Interviewer: The target is a DUF2622 domain-containing protein from Pseudomonas.

Target sequence: MANYMVRVEIFKADSEEYADLHKALEALGLKRTVQGDNGVLRMPPGTYYGASSLGTYELREKVKTIAAPFSYPADPSVFVSESSDWSGWLRLA

Starting minibinder: SRLNREAVAALLKFLSNTLKKVETEEMKEIRRELIAKAEELAGKKSIEEIIKSLLEILQKRKEKSKLKEDIEFVMKRLQYFLGAVKILAALQ

Backbone model:
Amino acid sequence: MANYMVRVEIFKADSEEYADLHKALEALGLKRTVQGDNGVLRMPPGTYYGASSLGTYELREKVKTIAAPFSYPADPSVFVSESSDWSGWLRLA
Amino acid sequence: SRLNREAVAALLKFLSNTLKKVETEEMKEIRRELIAKAEELAGKKSIEEIIKSLLEILQKRKEKSKLKEDIEFVMKRLQYFLGAVKILAALQ
């Protein structure tokens, strides 16, 4: 089990498609928020954080598979980085 | 089951909204055929069986079409959609 920061870019999606993507990635353990000292904080657009038992390669492939139906005509861009620590200057969610 | 109904609803939404971005009349006709078939099989077949039927329609259309690359794109997106359903189901 490790923590990951994941950046996903999809193309030509509408607001419903983004909402559906967020919900699907949340089921995978990846949220657009992090728990800060003073509350739940919002990650920048297209940026997710969470725990997974998968390695970076397998997590990337699952995220790509989930995101691809929402992206046209390009495939999604997906970047996965294992996180040992984080720090942010983020808005309250 | 509830998961199958949710997956079929998501498939119909995908076919209606995501694939509406295709612009040629042939691809719009294909989209309508896929939606009609998914609606016919909804409640009667599993999501995997429904998607397999849609892929068969696309394969037959691809063999006769000048828009092979566009049809292949839709086939790939349907395959990703099925993969997404399986991933999310396994998390239950």

Designer: Every structure and binding outcome here is predicted, with nothing measured.

Interviewer: The first candidate gives the binder Ser53Thr and Arg77Pro. Affinity-enhancing, affinity-reducing or neutral?

Designer: Strongly affinity-reducing, by prediction, with no reliable bound structure. Ser53 has no stable target contact, but Arg77, in the binder's fourth helix, hydrogen-bonds to the backbone of target Ala68, Ser71 and Ala74 and forms a salt bridge with Asp75. Proline can do neither and distorts helices, making it the likelier cause.

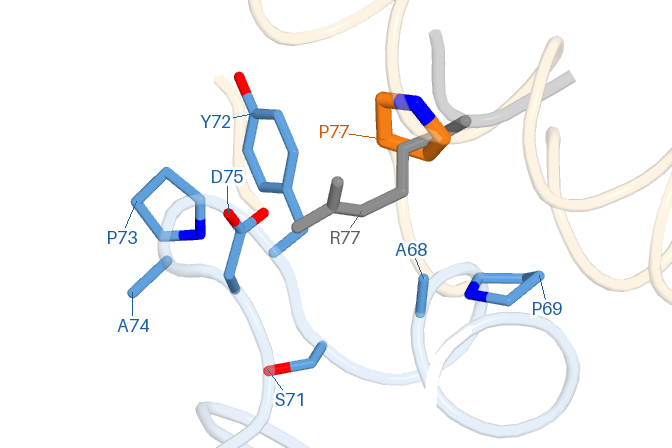
Arg77Pro, old side chain gray and new orange, with target residues including Ala68, Ser71, Ala74 and Asp75 in blue. Throughout, dashed lines are the polar contacts of just the one model drawn; the text counts only contacts that most of the models share.

Interviewer: What is Leu91Ile likely to do?

Designer: Likely nothing, so the template, our best design so far, remains the starting one. At the end of the fourth helix, leucine touches target Ala27 and Leu28. Isoleucine keeps only Leu28, which apparently suffices.

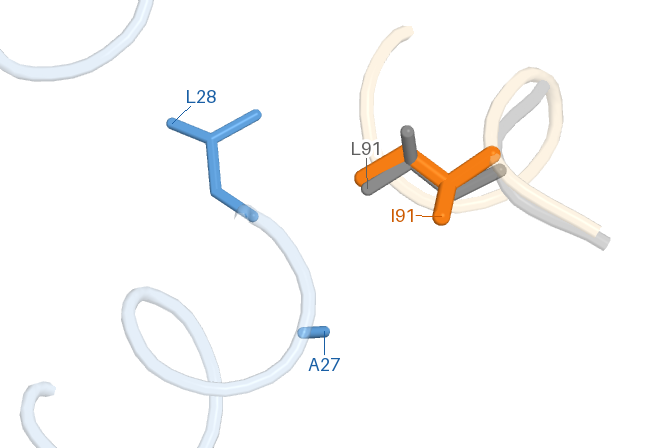
Leu91Ile with target Ala27 and Leu28.

Interviewer: Your call on Arg77Tyr: keep, cut or indifferent?

Designer: Cut; predicted binding worsens greatly, and the binder has no dependable placement. Tyrosine is large but uncharged, and its single hydroxyl probably cannot replace arginine's network of bonds to the target loop.

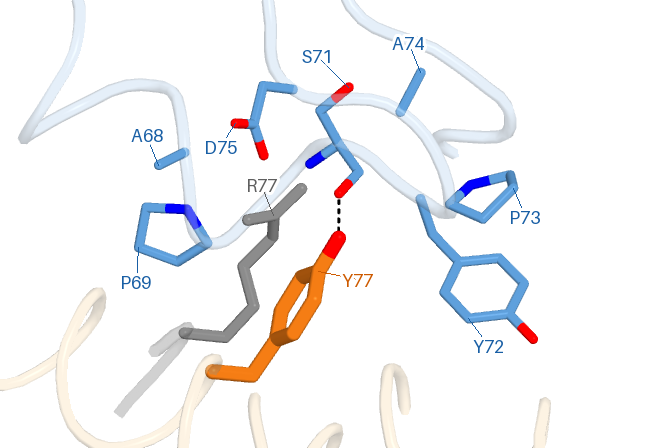
Arg77Tyr with target Ala68, Ser71, Ala74 and Asp75.

Interviewer: What is the expected effect of Phe73Leu?

Designer: It is expected to enhance binding, and this becomes the template. Both side chains rest against target Tyr72 and Pro73 from the fourth helix. With leucine, binder Leu19 and Val22 also reach Tyr72, and binder Lys21 lies against target Lys12. The smaller side chain may let the surfaces settle together.

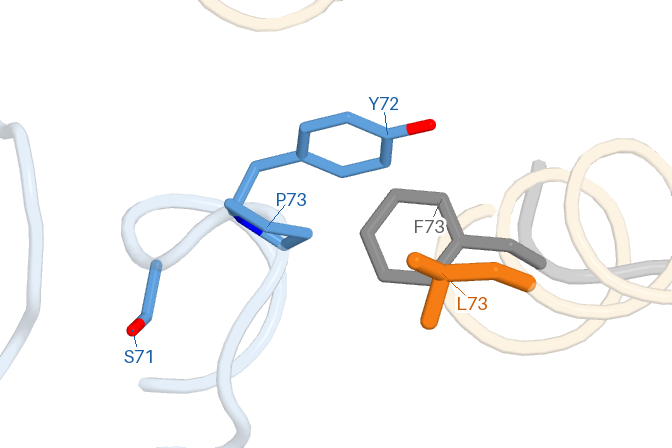
Phe73Leu with target Ser71, Tyr72 and Pro73.

Interviewer: What does Ala84Tyr do?

Designer: It weakens predicted binding. Alanine, on the fourth helix, sits against target Thr65 and Ile66. Tyrosine touches Ile66, Pro69 and Phe70, but loses Thr65, while binder Arg77 stops nestling against target Ala68. The ring may be too bulky for helices this close.

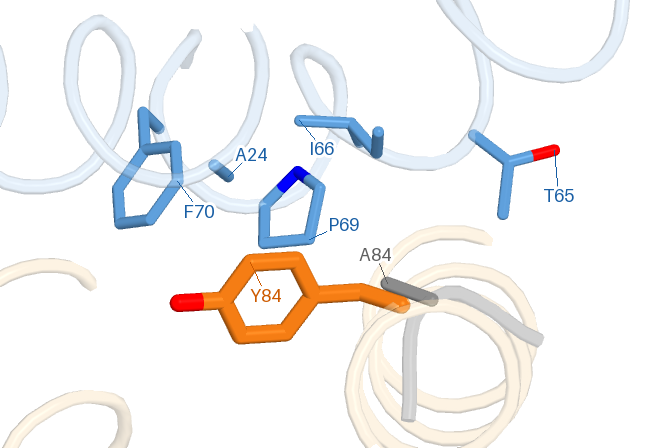
Ala84Tyr with target Thr65, Ile66, Pro69 and Phe70.

Interviewer: How would you classify Glu48Asp with Lys76Asp?

Designer: Affinity-enhancing in the model, so both enter the template. Binder position 48, in the third helix, has no lasting target contact either way. Position 76 trades a salt bridge with target Asp75 for a nearby like charge, normally unfavorable. The contacts don't explain the gain, and neither replacement can be credited alone.

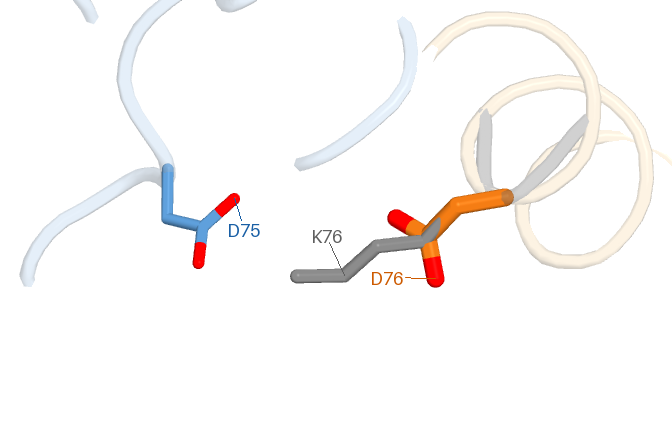
Lys76Asp with target Asp75.

Interviewer: What are Ala84Asp and Leu88Val likely to do together?

Designer: Likely diminish binding sharply. Aspartate keeps target Thr65 but loses Ile66, and the shorter valine no longer reaches target Ala24. Binder Tyr80, Ile87 and Leu91 lose contact with target Pro69, Lys62 and Leu28, respectively. A charge on this largely nonpolar face, a gap in it, or both could be responsible.

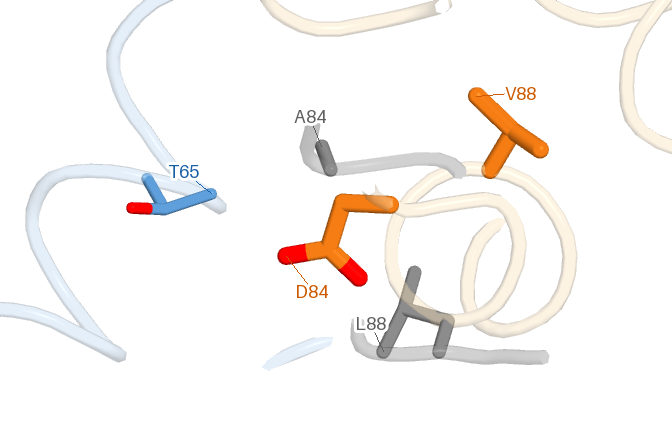
Ala84Asp and Leu88Val with target Thr65, the old binder laid onto the new pose.

Interviewer: Keep or cut Thr18Ile?

Designer: Indifferent; predicted binding is flat, and the template stays. This first-helix position exchanges a hydrogen bond to target Glu17 for nonpolar contact with Tyr72. Binder Asn17 gains contact with target Glu17, and binder Lys20 pairs with target Asp14, but binder Leu19, Val22 and Val74 leave Tyr72. Gains and losses seem to cancel.

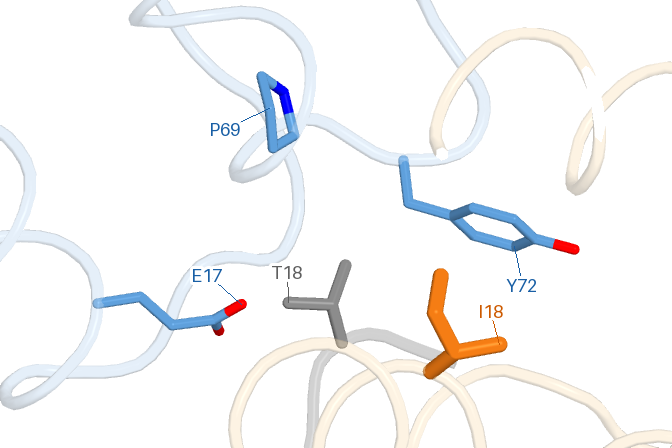
Thr18Ile with target Glu17, Pro69 and Tyr72.

Interviewer: What do you expect from Arg77Val with Leu88Tyr?

Designer: They are expected to diminish binding severely, and no trustworthy complex emerges. Valine cannot make arginine's salt bridge or hydrogen bonds, which now include the backbone of target Pro73. Tyrosine might also crowd target Ala24, where leucine fits, but their effects can't be separated.

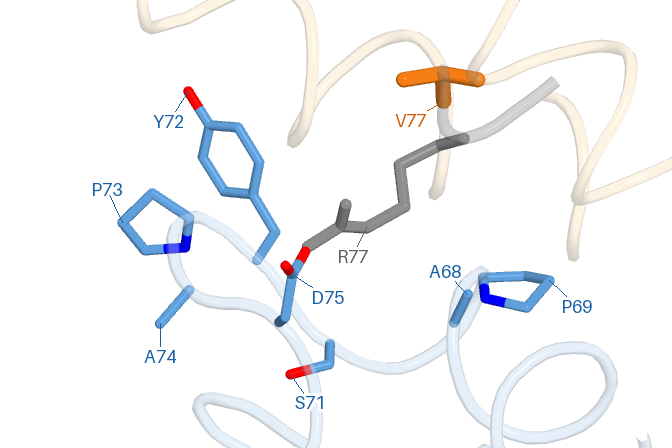
Arg77Val with target Ala68, Ser71, Pro73, Ala74 and Asp75.

Interviewer: What do Leu19Phe and Asp70Glu do?

Designer: They weaken modelled binding. Binder position 70 only grazes target Tyr72 either way, while phenylalanine loses the contact Leu19 makes with that ring. Binder Thr18 turns from target Glu17 to Tyr72, and binder Ala84 loses target Thr65. Phenylalanine may fit poorly, though it isn't tested alone.

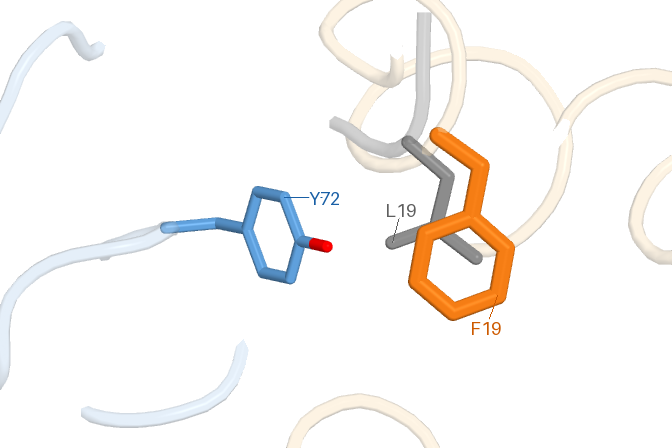
Leu19Phe with target Tyr72.

Interviewer: How would you classify Phe14Met?

Designer: Predicted neutral, so the template keeps phenylalanine. Both side chains reach from the first helix to target Pro69, suggesting that this spot accepts nonpolar bulk without needing a ring.

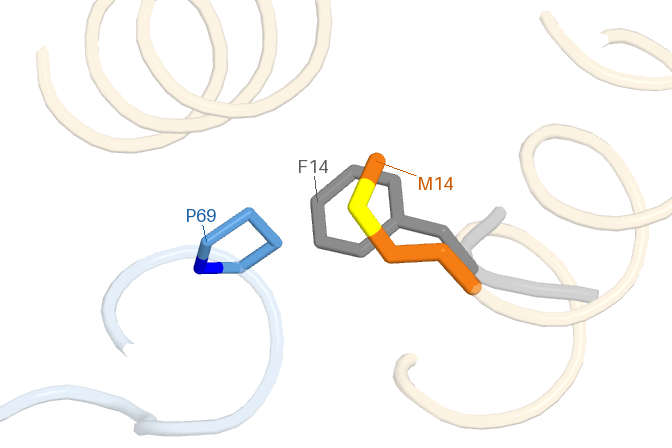
Phe14Met with target Pro69.

Interviewer: What is Arg77His likely to do?

Designer: Likely diminish binding greatly. Histidine touches target Tyr72 and keeps the hydrogen bond to Ser71's backbone, but loses the other backbone bonds and the Asp75 salt bridge. Binder Lys13 and Lys21 lose contacts too. Shorter and mostly uncharged, histidine seems unable to span the loop as arginine does.

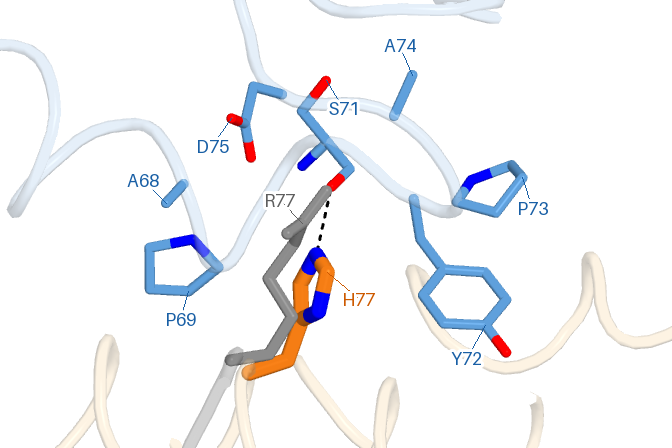
Arg77His with target Ser71, Tyr72 and Asp75.

Interviewer: Your call on Leu73Phe?

Designer: Cut; predicted binding falls steeply. The restored phenylalanine touches target Ala74 as well as Tyr72 and Pro73, but binder Val74 loses Tyr72 and binder Arg77 loses its hydrogen bond to target Pro73. The ring's extra contact appears to come at its neighbors' expense.

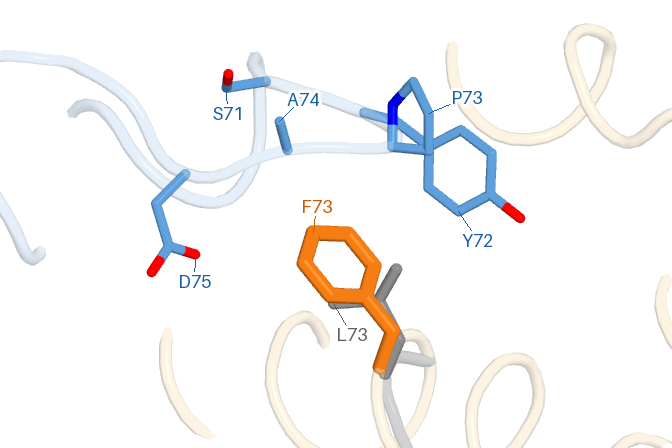
Leu73Phe with target Tyr72, Pro73 and Ala74.

Interviewer: What is the expected effect of Leu73Tyr with Ala84Gly?

Designer: Much weaker binding is expected. Tyrosine keeps target Tyr72 and Pro73 and adds a hydrogen bond to Ser71's backbone, while glycine hardly reaches target Thr65 and Ile66. Binder Ile87 gains Ile66, but binder Leu19 and Val74 lose Tyr72, and Arg77 loses its hydrogen bond to target Ala68. Ring crowding, alanine's missing methyl group, or both may be responsible.

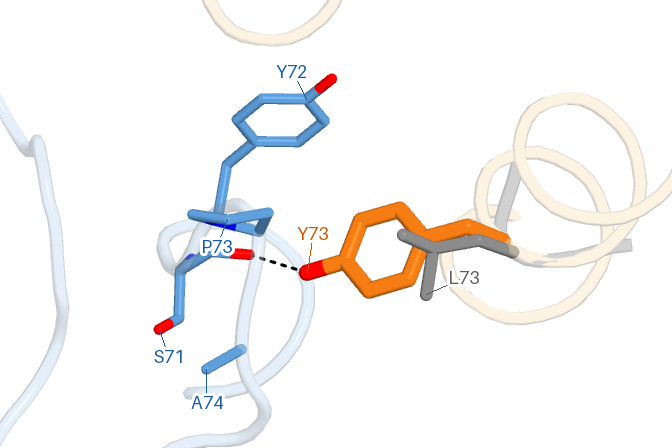
Leu73Tyr with target Ser71, Tyr72, Pro73 and Ala74.

Interviewer: What does Lys13Gly do?

Designer: It weakens predicted binding. Lysine, in the first helix, lies along target Glu16 and forms salt bridges with it and Asp20. Glycine offers this acidic patch nothing, and a new hydrogen bond from binder Tyr80 to target Lys64 apparently cannot compensate.

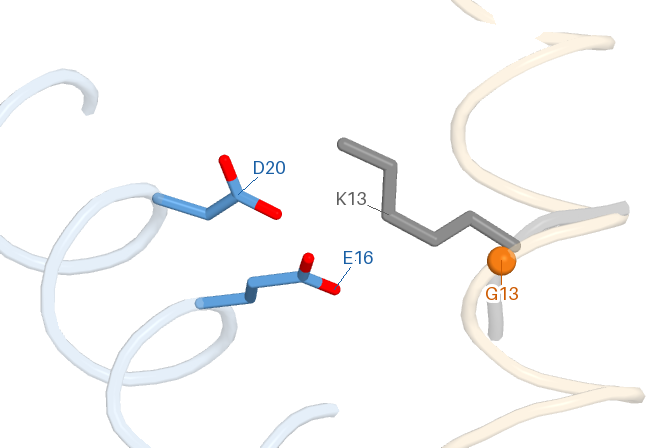
Lys13Gly with target Glu16 and Asp20.

Interviewer: And how would you classify Lys13His?

Designer: Strongly affinity-reducing, by prediction. Histidine still touches target Glu16, and the same Tyr80 hydrogen bond appears, but both salt bridges vanish. Lost charge probably hurts both variants, though the contacts don't explain why histidine fares worse than glycine.

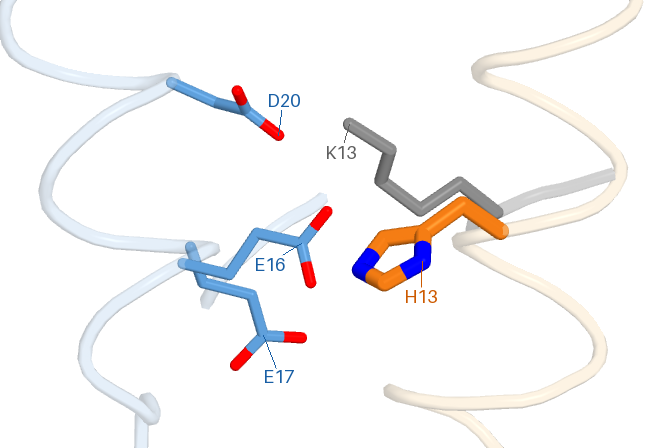
Lys13His with target Glu16, Glu17 and Asp20.

Interviewer: Which design comes out best overall?

Designer: The template carrying Glu48Asp, Phe73Leu and Lys76Asp. It is predicted to bind far better than the start, with a confidently modelled interface.

Final sequence: SRLNREAVAALLKFLSNTLKKVETEEMKEIRRELIAKAEELAGKKSIDEIIKSLLEILQKRKEKSKLKEDIELVMDRLQYFLGAVKILAALQ

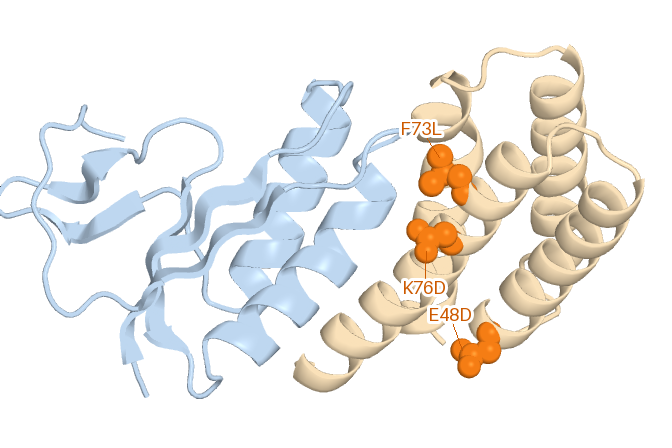
The whole final complex, target pale blue and binder pale orange, with side chains that differ from the start as orange spheres.

Interviewer: What does this target want from a binder?

Designer: The predictions favor arginine at binder position 77, bonding to the target loop's backbone and Asp75; every candidate lacking it fares far worse. They favor lysine at 13, facing target Glu16 and Asp20, and leucine rather than an aromatic ring at 73, where it shares target Tyr72 with binder Leu19, Val22 and Val74.

Along the target's helices, they favor a close, mostly nonpolar face of binder Tyr80, Phe81, Ala84, Ile87, Leu88 and Leu91, though positions 80, 81 and 87 are never varied. Methionine is tolerated at 14, and isoleucine at 18 and 91. Aspartates at 48 and 76 are favored as a pair, for unclear reasons.

They argue against bulk at 84 and, less certainly because these come with other replacements, against charge or glycine there, valine or tyrosine at 88, and phenylalanine at 19. An added contact seems of little use when it displaces those around it.